# Mutating a minibinder against a bacterial UPF0033 domain

The binder covered a mostly helical surface of a bacterial UPF0033 domain-containing protein, made of two stretches of helix and a few adjoining loop residues, with hydrophobic and polar side chains intermixed. The starting design, a 93-residue minibinder, faced it with two helices.

Target sequence: MIEKTEQNKIEIDMRGQVCPACLLVAMDHMNKNRAPLQSGAARLCIKTDNREATNTIPITARNMGYSSKVEKKDNFYEICVGIIPPTGSHK

Starting design: SRFIRERIRISPDGILDLYVQVDRVIVVVRLHPRRRTAEPRLNSNSRRARRILDVIARSLLRQWPTASPRRRRELAREGIAGLLPLAEWLLNQ

The two are predicted to dock like this:
């Protein structure tokens, strides 16, 4: 059952965008995908090279009722919002 | 499906007024470039909506005082684009 229950990943590439565009696009997509994001059927993942977005998007998502996770990749940040299950990456 | 009204006003001294209405929800931001302050206003008691509005207003204020006239027009339209989804989110609560 666990391996058959997969969360759909909605990806948005915002690299090269300056603030406030990353936040605004994230909010628009959170509204448009409310049902699957609230149910946990999907998560919204945003790629950004803007460090400010790693603060503004999680704060906004939390206030909109979502959890979030920020991950630093090699040369960009990935910010995922929705119902994010706890992982072993918690320290 | 919803009533939407948007207004942008930039005064000669650079004060920005952004107004968004979606049905009964009204969201406003005023930016003062010389004082480097923002006056976000919301006709809702939602503390969460106010925190989101504060994030948007601070992001705009970071760029507004030093922005060129062309960049200011872009920021004003981006500000409207941020206030609109906030207003829509409030109506869906």
């Amino acid at each position: 059952m666990i391996e058959k229950t997969e969360q759909n990943k909605i990806e948005i590439d915002m690299r090269g965008q300056v603030c406030p565009a990353c936040l605004l696009v994230a909010m628009d997509h959170m509204n448009k995908n409310r049902a699957p994001l609230q149910s946990g059927a999907a998560r919204l993942c945003i790629k950004t090279d803007n460090r400010e977005a790693t603060n503004t998007i999680p704060i906004t998502a939390r206030n909109m009722g979502y959890s979030s996770k920020v991950e630093k990749k090699d040369n960009f940040y990935e910010i995922c919002v929705g119902i994010i299950p706890p992982t072993g990456s918690h320290k | 499906s919803r009533f939407i009204r948007e207004r942008i006003r930039i005064s000669p001294d650079g004060i920005l007024d952004l107004y968004v209405q979606v049905d009964r929800v009204i969201v406003v931001v005023r930016l003062h470039p010389r004082r480097r302050t923002a006056e976000p206003r919301l006709n809702s008691n939602s503390r969460r909506a106010r925190r989101i509005l504060d994030v948007i207003a601070r992001s705009l204020l970071r760029q507004w005082p030093t922005a060129s006239p062309r960049r200011r027009r872009e920021l004003a339209r981006e500000g409207i684009a941020g206030l609109l989804p906030l207003a829509e989110w409030l109506l869906n609560q």

All structures and binding outcomes here were computed, and none was measured. Each candidate was built from the working design, the best one up to that point, and compared with it.

## I56->Q

Binder I56, in helix 1, packed against target M27. The predicted consequence of I56->Q was greatly weakened binding. The candidate had no reliable pose, probably because a polar amide was a poor partner for the greasy methionine side chain. I56 stayed.

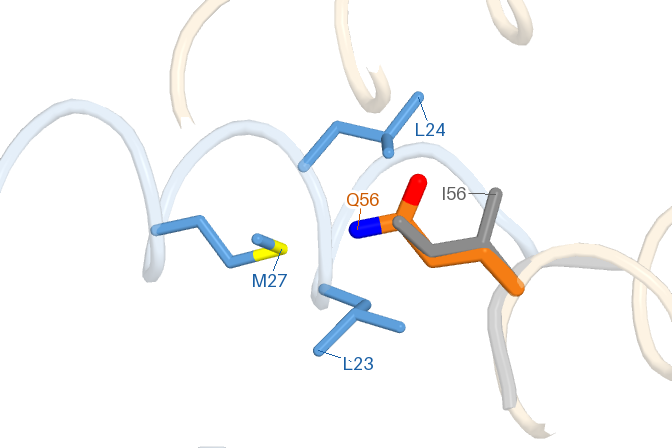
I56->Q overlaid on the earlier pose near target L23, L24 and M27, with the old side chain gray, the new one orange and target residues blue. The close-ups each come from a single predicted structure, whose polar contacts are dashed; the text goes by what most predictions agree on, which may be fewer bonds.

## R71->E

Binder R71, in helix 2, hydrogen-bonded to the backbone of target C19. The binder bearing R71->E was predicted to perform like the working design. Glutamate made no lasting target contact, while binder L60 gained packing on target P20. The hydrogen bond therefore seemed dispensable, or its loss was offset. The mutation was not kept.

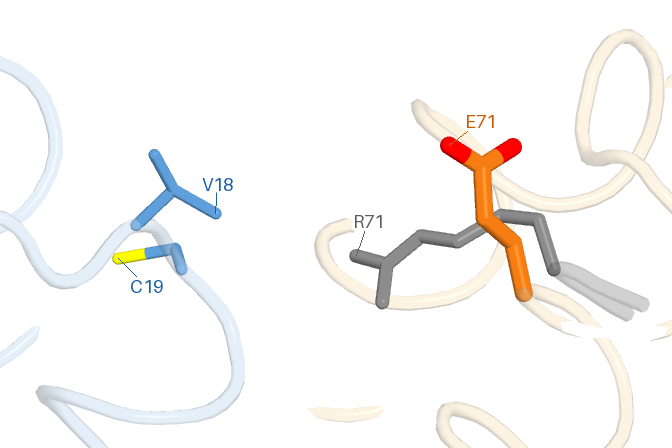
R71->E beside target V18 and C19.

## W89->L

Binder W89, in helix 2, rested against target M64. Modelling flagged W89->L as probably far looser than the working design, and no dependable pose emerged. Leucine is hydrophobic too, so the site likely needed the reach and broad face of the indole ring. Tryptophan was retained.

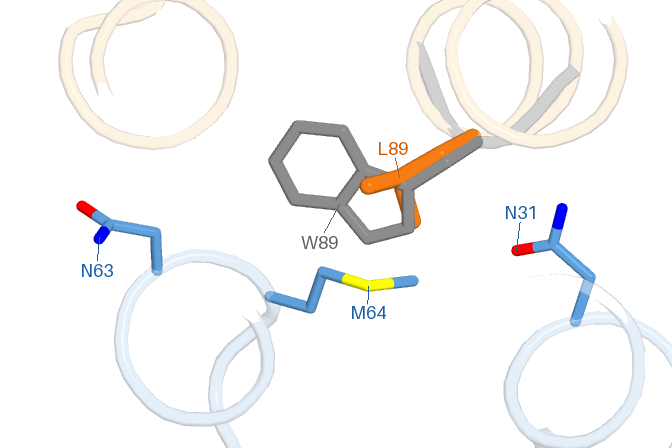
W89->L overlaid on the earlier pose, with target N31, N63 and M64.

## R71->L

This candidate put leucine in place of the binder arginine that bonded to the backbone of target C19. Predicted binding after R71->L was much worse than that of the working design, with no trustworthy pose. Since glutamate had been tolerated, the lost hydrogen bond alone was an unlikely cause; the position may have favored a charged, water-compatible side chain. R71 stayed.

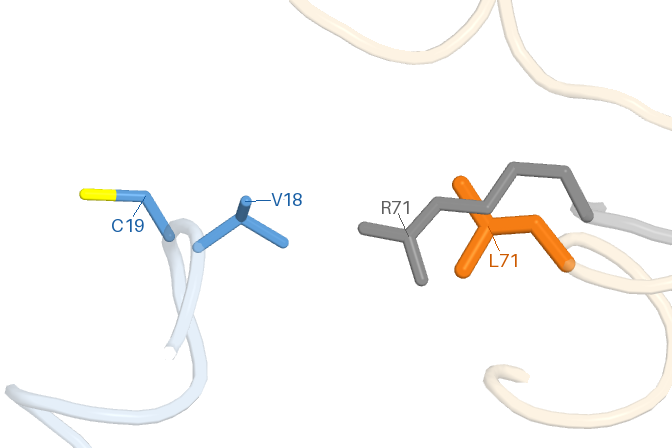
R71->L overlaid on the earlier pose, next to target V18 and C19.

## A81->W

Binder A81, in helix 2, only grazed target L24. Once A81->W was made, the modelled interaction was preserved at about the working design's level. The tryptophan found no persistent target contact, suggesting that there was room for bulk but little for it to grip. It was not carried forward.

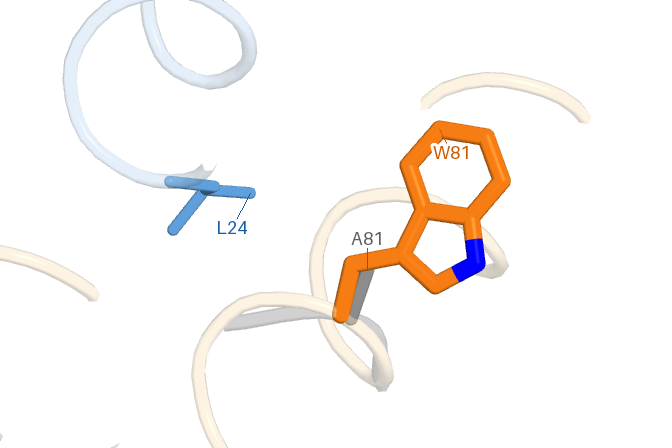
A81->W near target L24.

## R58->G

Binder R58 lay in helix 1 with no regular target contact. With R58->G, predicted binding moved upward, and the candidate became the working design. Glycine made no contact either, and it usually destabilizes helices, so the contacts left this gain unexplained.

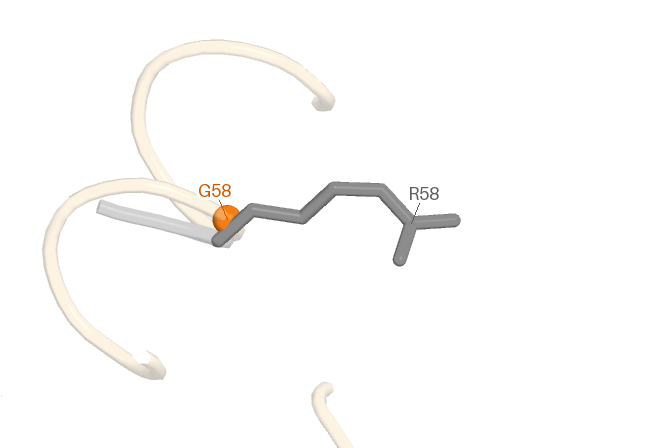
R58->G, with no target residue near enough to be drawn.

## V55->Q + R71->F

Binder V55, in helix 1, packed on target T56 and I59, while binder R71 now only brushed target V18, C19 and P20. The computed consequence of V55->Q + R71->F was severely weakened binding, and the candidate could not be placed with confidence. Either mutation might have been responsible: one made a packing residue polar, and the other put a hydrophobe where leucine had fared badly. Both were dropped.

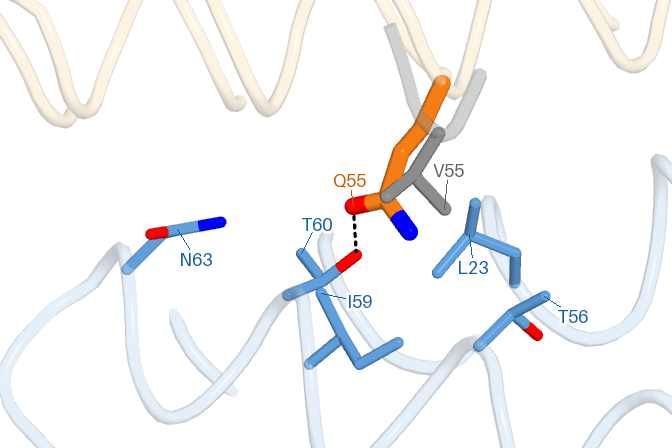
V55->Q among target L23, T56, I59, T60 and N63.

## V55->M

Here binder V55, which sat against target T56 and I59, was changed alone. The binder bearing V55->M was predicted to underperform the working design by a wide margin and was set aside. Methionine reached the same two residues, and binder E78 gained packing on target A21, so no lost contact accounted for the drop. Compact, branched valine may simply have fitted better than a long, flexible chain.

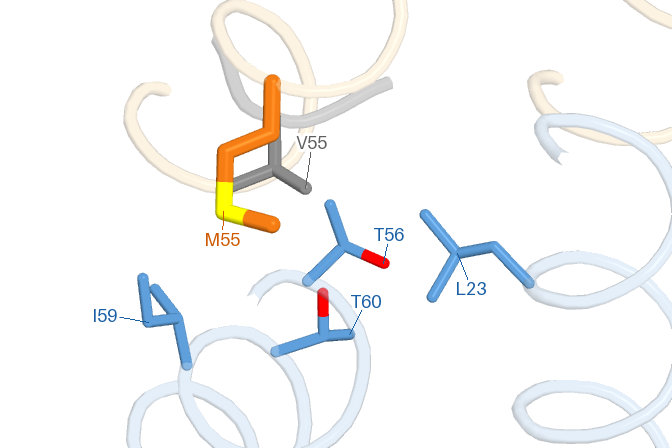
V55->M with target L23, T56, I59 and T60.

## I52->E

Binder I52, in helix 1, packed against target M27, T60 and N63. The prediction flagged I52->E as probably much looser than the working design. The binder took a different pose, in which the glutamate had no stable target contact. Burying a charge in that largely nonpolar spot was presumably too costly, and I52 stayed.

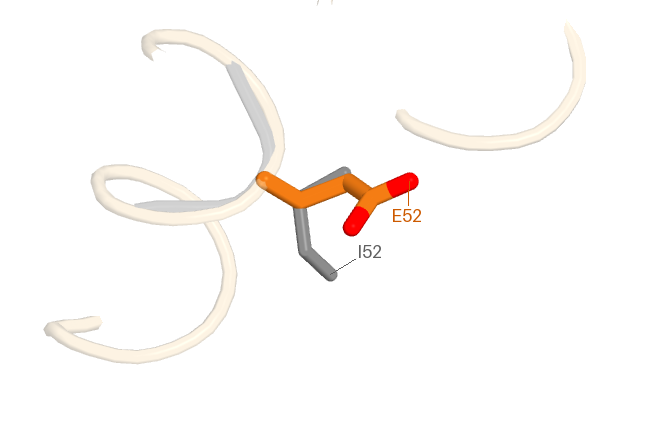
I52->E with the old and new binders superimposed and no target residue close enough to show.

## Q63->E

Binder Q63, in helix 1, made only glancing contact with target C19. Computed binding after Q63->E was far worse than that of the working design, which stayed unchanged. Glutamate touched that cysteine just as lightly, so the contacts offered no explanation. Repulsion from target E52 was one possibility in this particular design.

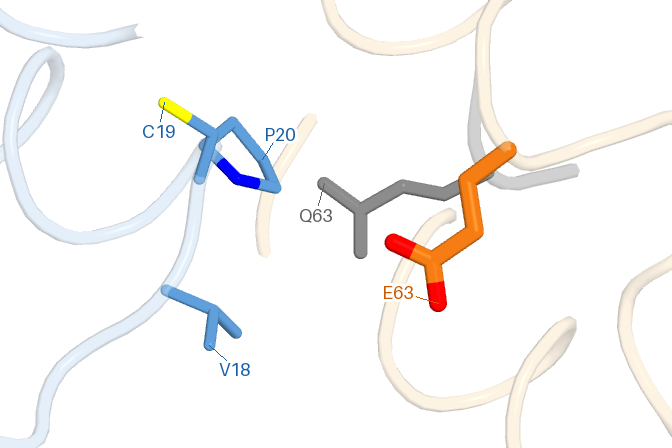
Q63->E beside target V18, C19 and P20.

## R48->Y + S59->K

In helix 1, binder R48 packed on target N63 and binder S59 hydrogen-bonded to target E52. Once R48->Y + S59->K was made, the predicted interaction was badly undermined, leaving no credible pose. Lysine could in principle have paired with the target glutamate, but it might have crowded the site, or tyrosine might have replaced arginine poorly. The effects could not be separated, and neither mutation was kept.

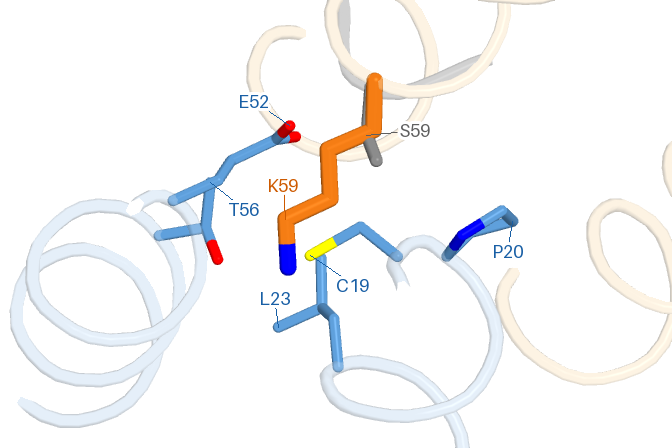
S59->K overlaid on the earlier pose, with target C19, P20, L23, E52 and T56.

## R48->H

Binder R48, the arginine lying against target N63, was next mutated by itself. With R48->H, predicted binding went steeply downward, and the binder had no well-defined pose. Histidine is shorter and mostly neutral, so arginine's length or charge probably mattered at this end of the helix. R48 was retained.

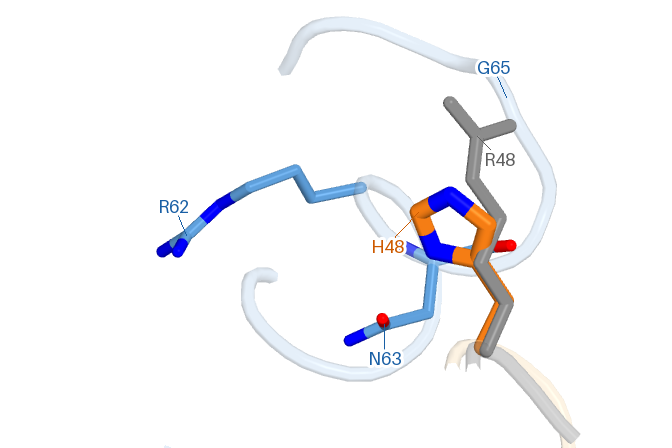
R48->H overlaid on the earlier pose, near target R62, N63 and G65.

## L42->I + Q63->H

Binder L42, in strand 4, had no consistent target contact, and binder Q63 just skimmed target C19. The predicted consequence of L42->I + Q63->H was strengthened binding, and both entered the working design. Binder I42 still made no steady contact, whereas binder H63 packed on target C19 and hydrogen-bonded to target E52. An imidazole suits both roles, although the histidine could not be credited alone when the strand had also changed.

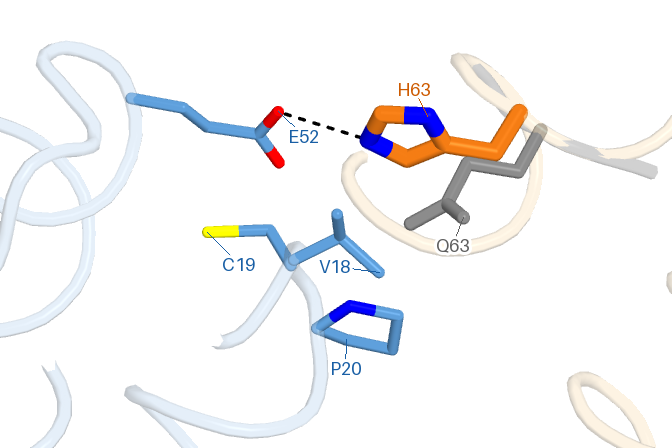
Q63->H with target V18, C19, P20 and E52.

## R48->H + S59->D

Binder R48 still lay on target N63, and binder S59 still bonded to target E52. The binder bearing R48->H + S59->D was predicted to underperform the working design heavily and was discarded. Its pose changed, and neither new residue held a target contact. Aspartate may have been repelled by target E52, but R48->H alone had already produced a large predicted loss.

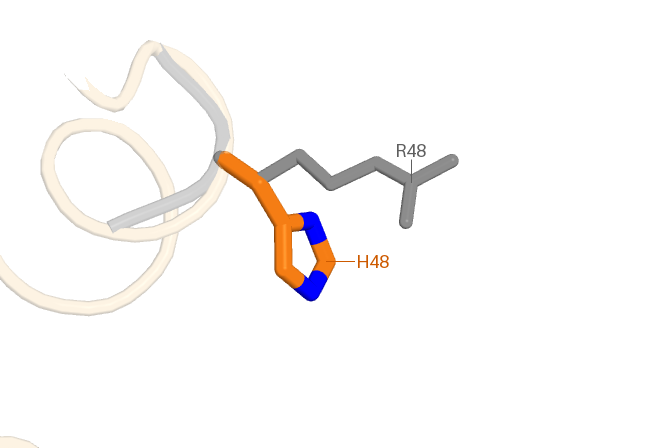
R48->H with the old and new binders superimposed and no target residue within drawing range.

## P85->L

Binder P85, in helix 2, packed on target M27 and shared a backbone hydrogen bond with target N31. Modelling flagged P85->L as probably tighter than the working design, and it was adopted. Leucine kept both contacts and extended the packing to target L24 and D28, while binder I52 gained target M64. The larger hydrophobe likely covered this patch more fully, and removing a proline may also have steadied the helix.

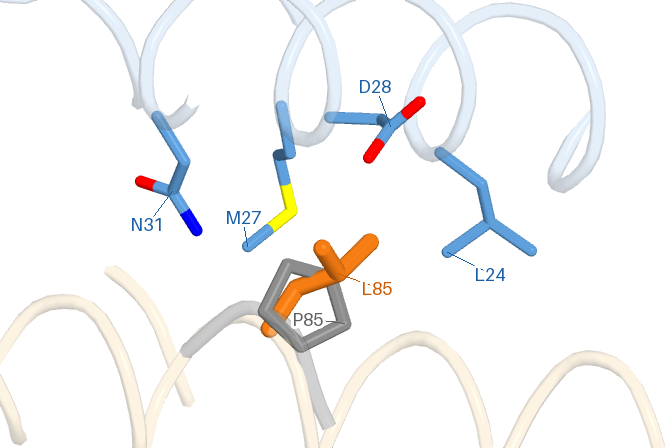
P85->L against target L24, M27, D28 and N31.

## S59->M + L60->H

In helix 1, binder S59 hydrogen-bonded to target E52 and binder L60 lightly touched target P20. Expected binding after S59->M + L60->H was on par with that of the working design. The methionine gave up the hydrogen bond but packed on target C19, P20 and L23, and the histidine settled against target P20. New packing may have balanced the lost polar contact. The pair was not carried forward.

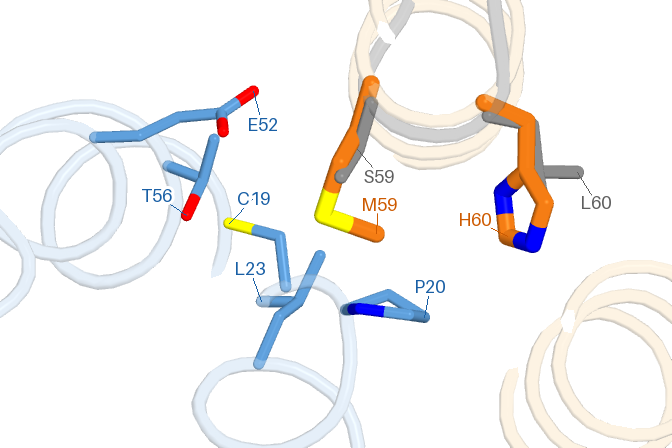
S59->M + L60->H with target C19, P20, L23, E52 and T56.

## R51->Y

Binder R51, in helix 1, packed on target N63. Once R51->Y was made, the predicted interaction remained much as in the working design. Tyrosine packed on the same asparagine, suggesting that this position needed a surface to lean on it more than a positive charge. R51 stayed.

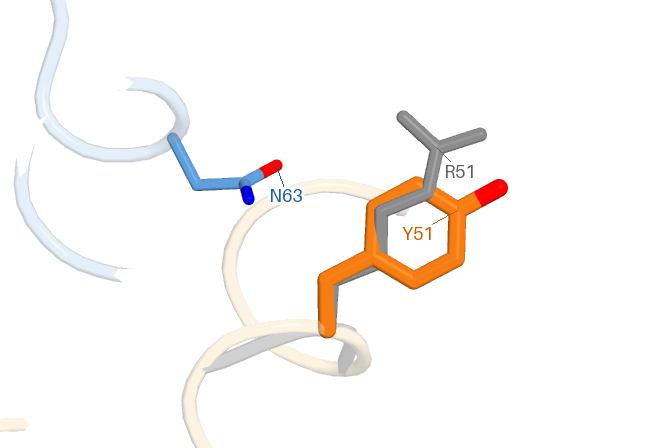
R51->Y beside target N63.

## H63->E

Binder H63 packed on target C19 and E52, hydrogen-bonding to the backbone of the former and also to the latter. With H63->E, predicted binding moved in neither direction, and the working design was unchanged. Glutamate only grazed target C19, and binder L75 lost its packing on target P20. The histidine's contacts thus appeared nonessential here. Glutamate had been very costly at this position earlier, so the intervening L42->I and P85->L may have made the binder more tolerant.

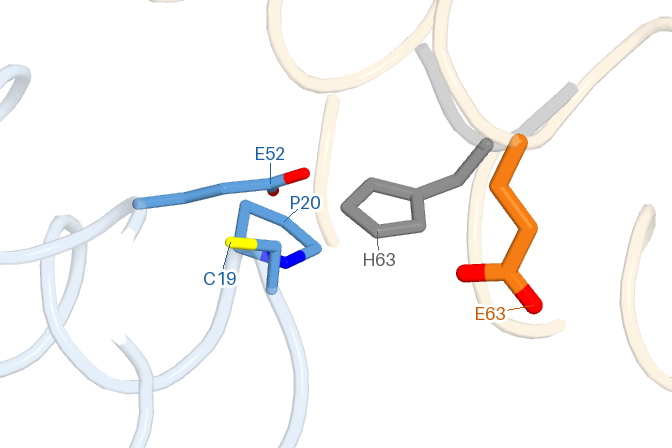
H63->E near target C19, P20 and E52.

## The final design

The best design overall carried L42->I + R58->G + Q63->H + P85->L. It was predicted to bind far better than the starting design, with a confidently modelled interface.

Final sequence: SRFIRERIRISPDGILDLYVQVDRVIVVVRLHPRRRTAEPRINSNSRRARRILDVIAGSLLRHWPTASPRRRRELAREGIAGLLLLAEWLLNQ

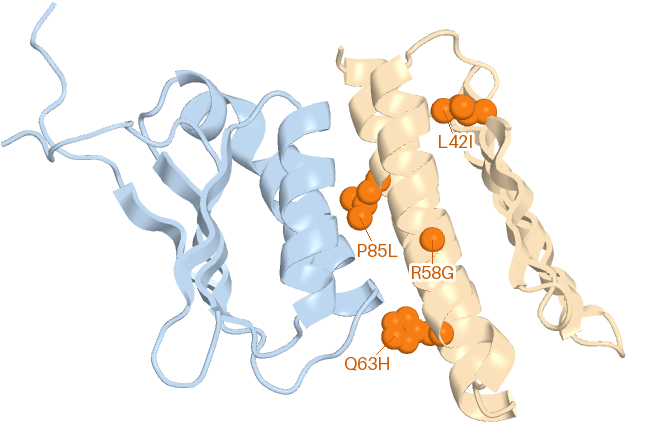
The whole final complex, with the target pale blue, the binder pale orange and the side chains that differ from the start as orange spheres.

## What this target wants from a binder

The predictions favored a well-fitted hydrophobic center over target L24, M27, T56, I59, T60 and M64. On the binder, this meant isoleucines at 52 and 56, compact valine at 55, leucine rather than proline at 85, and a large aromatic at 89. Against target N63, arginine was preferred at binder position 48, while 51 accepted tyrosine as well.

The region around target C19, P20 and E52 allowed more variety. Binder S59 and H63 hydrogen-bonded to target E52, and binder R62, never mutated, formed a salt bridge with it. The bonds from 59 and 63 could each be lost with little predicted change in at least one candidate, and binder position 71 accepted either charge.

The predictions disfavored glutamate at binder position 52, glutamine at 56, methionine at 55, histidine at 48, and leucine at 71 or 89. Glutamate at 63 was a risk that depended on the rest of the sequence, and bulk at 81 added nothing. Glycine at 58 was favored without a steady target contact, so positions outside the interface also deserved attention.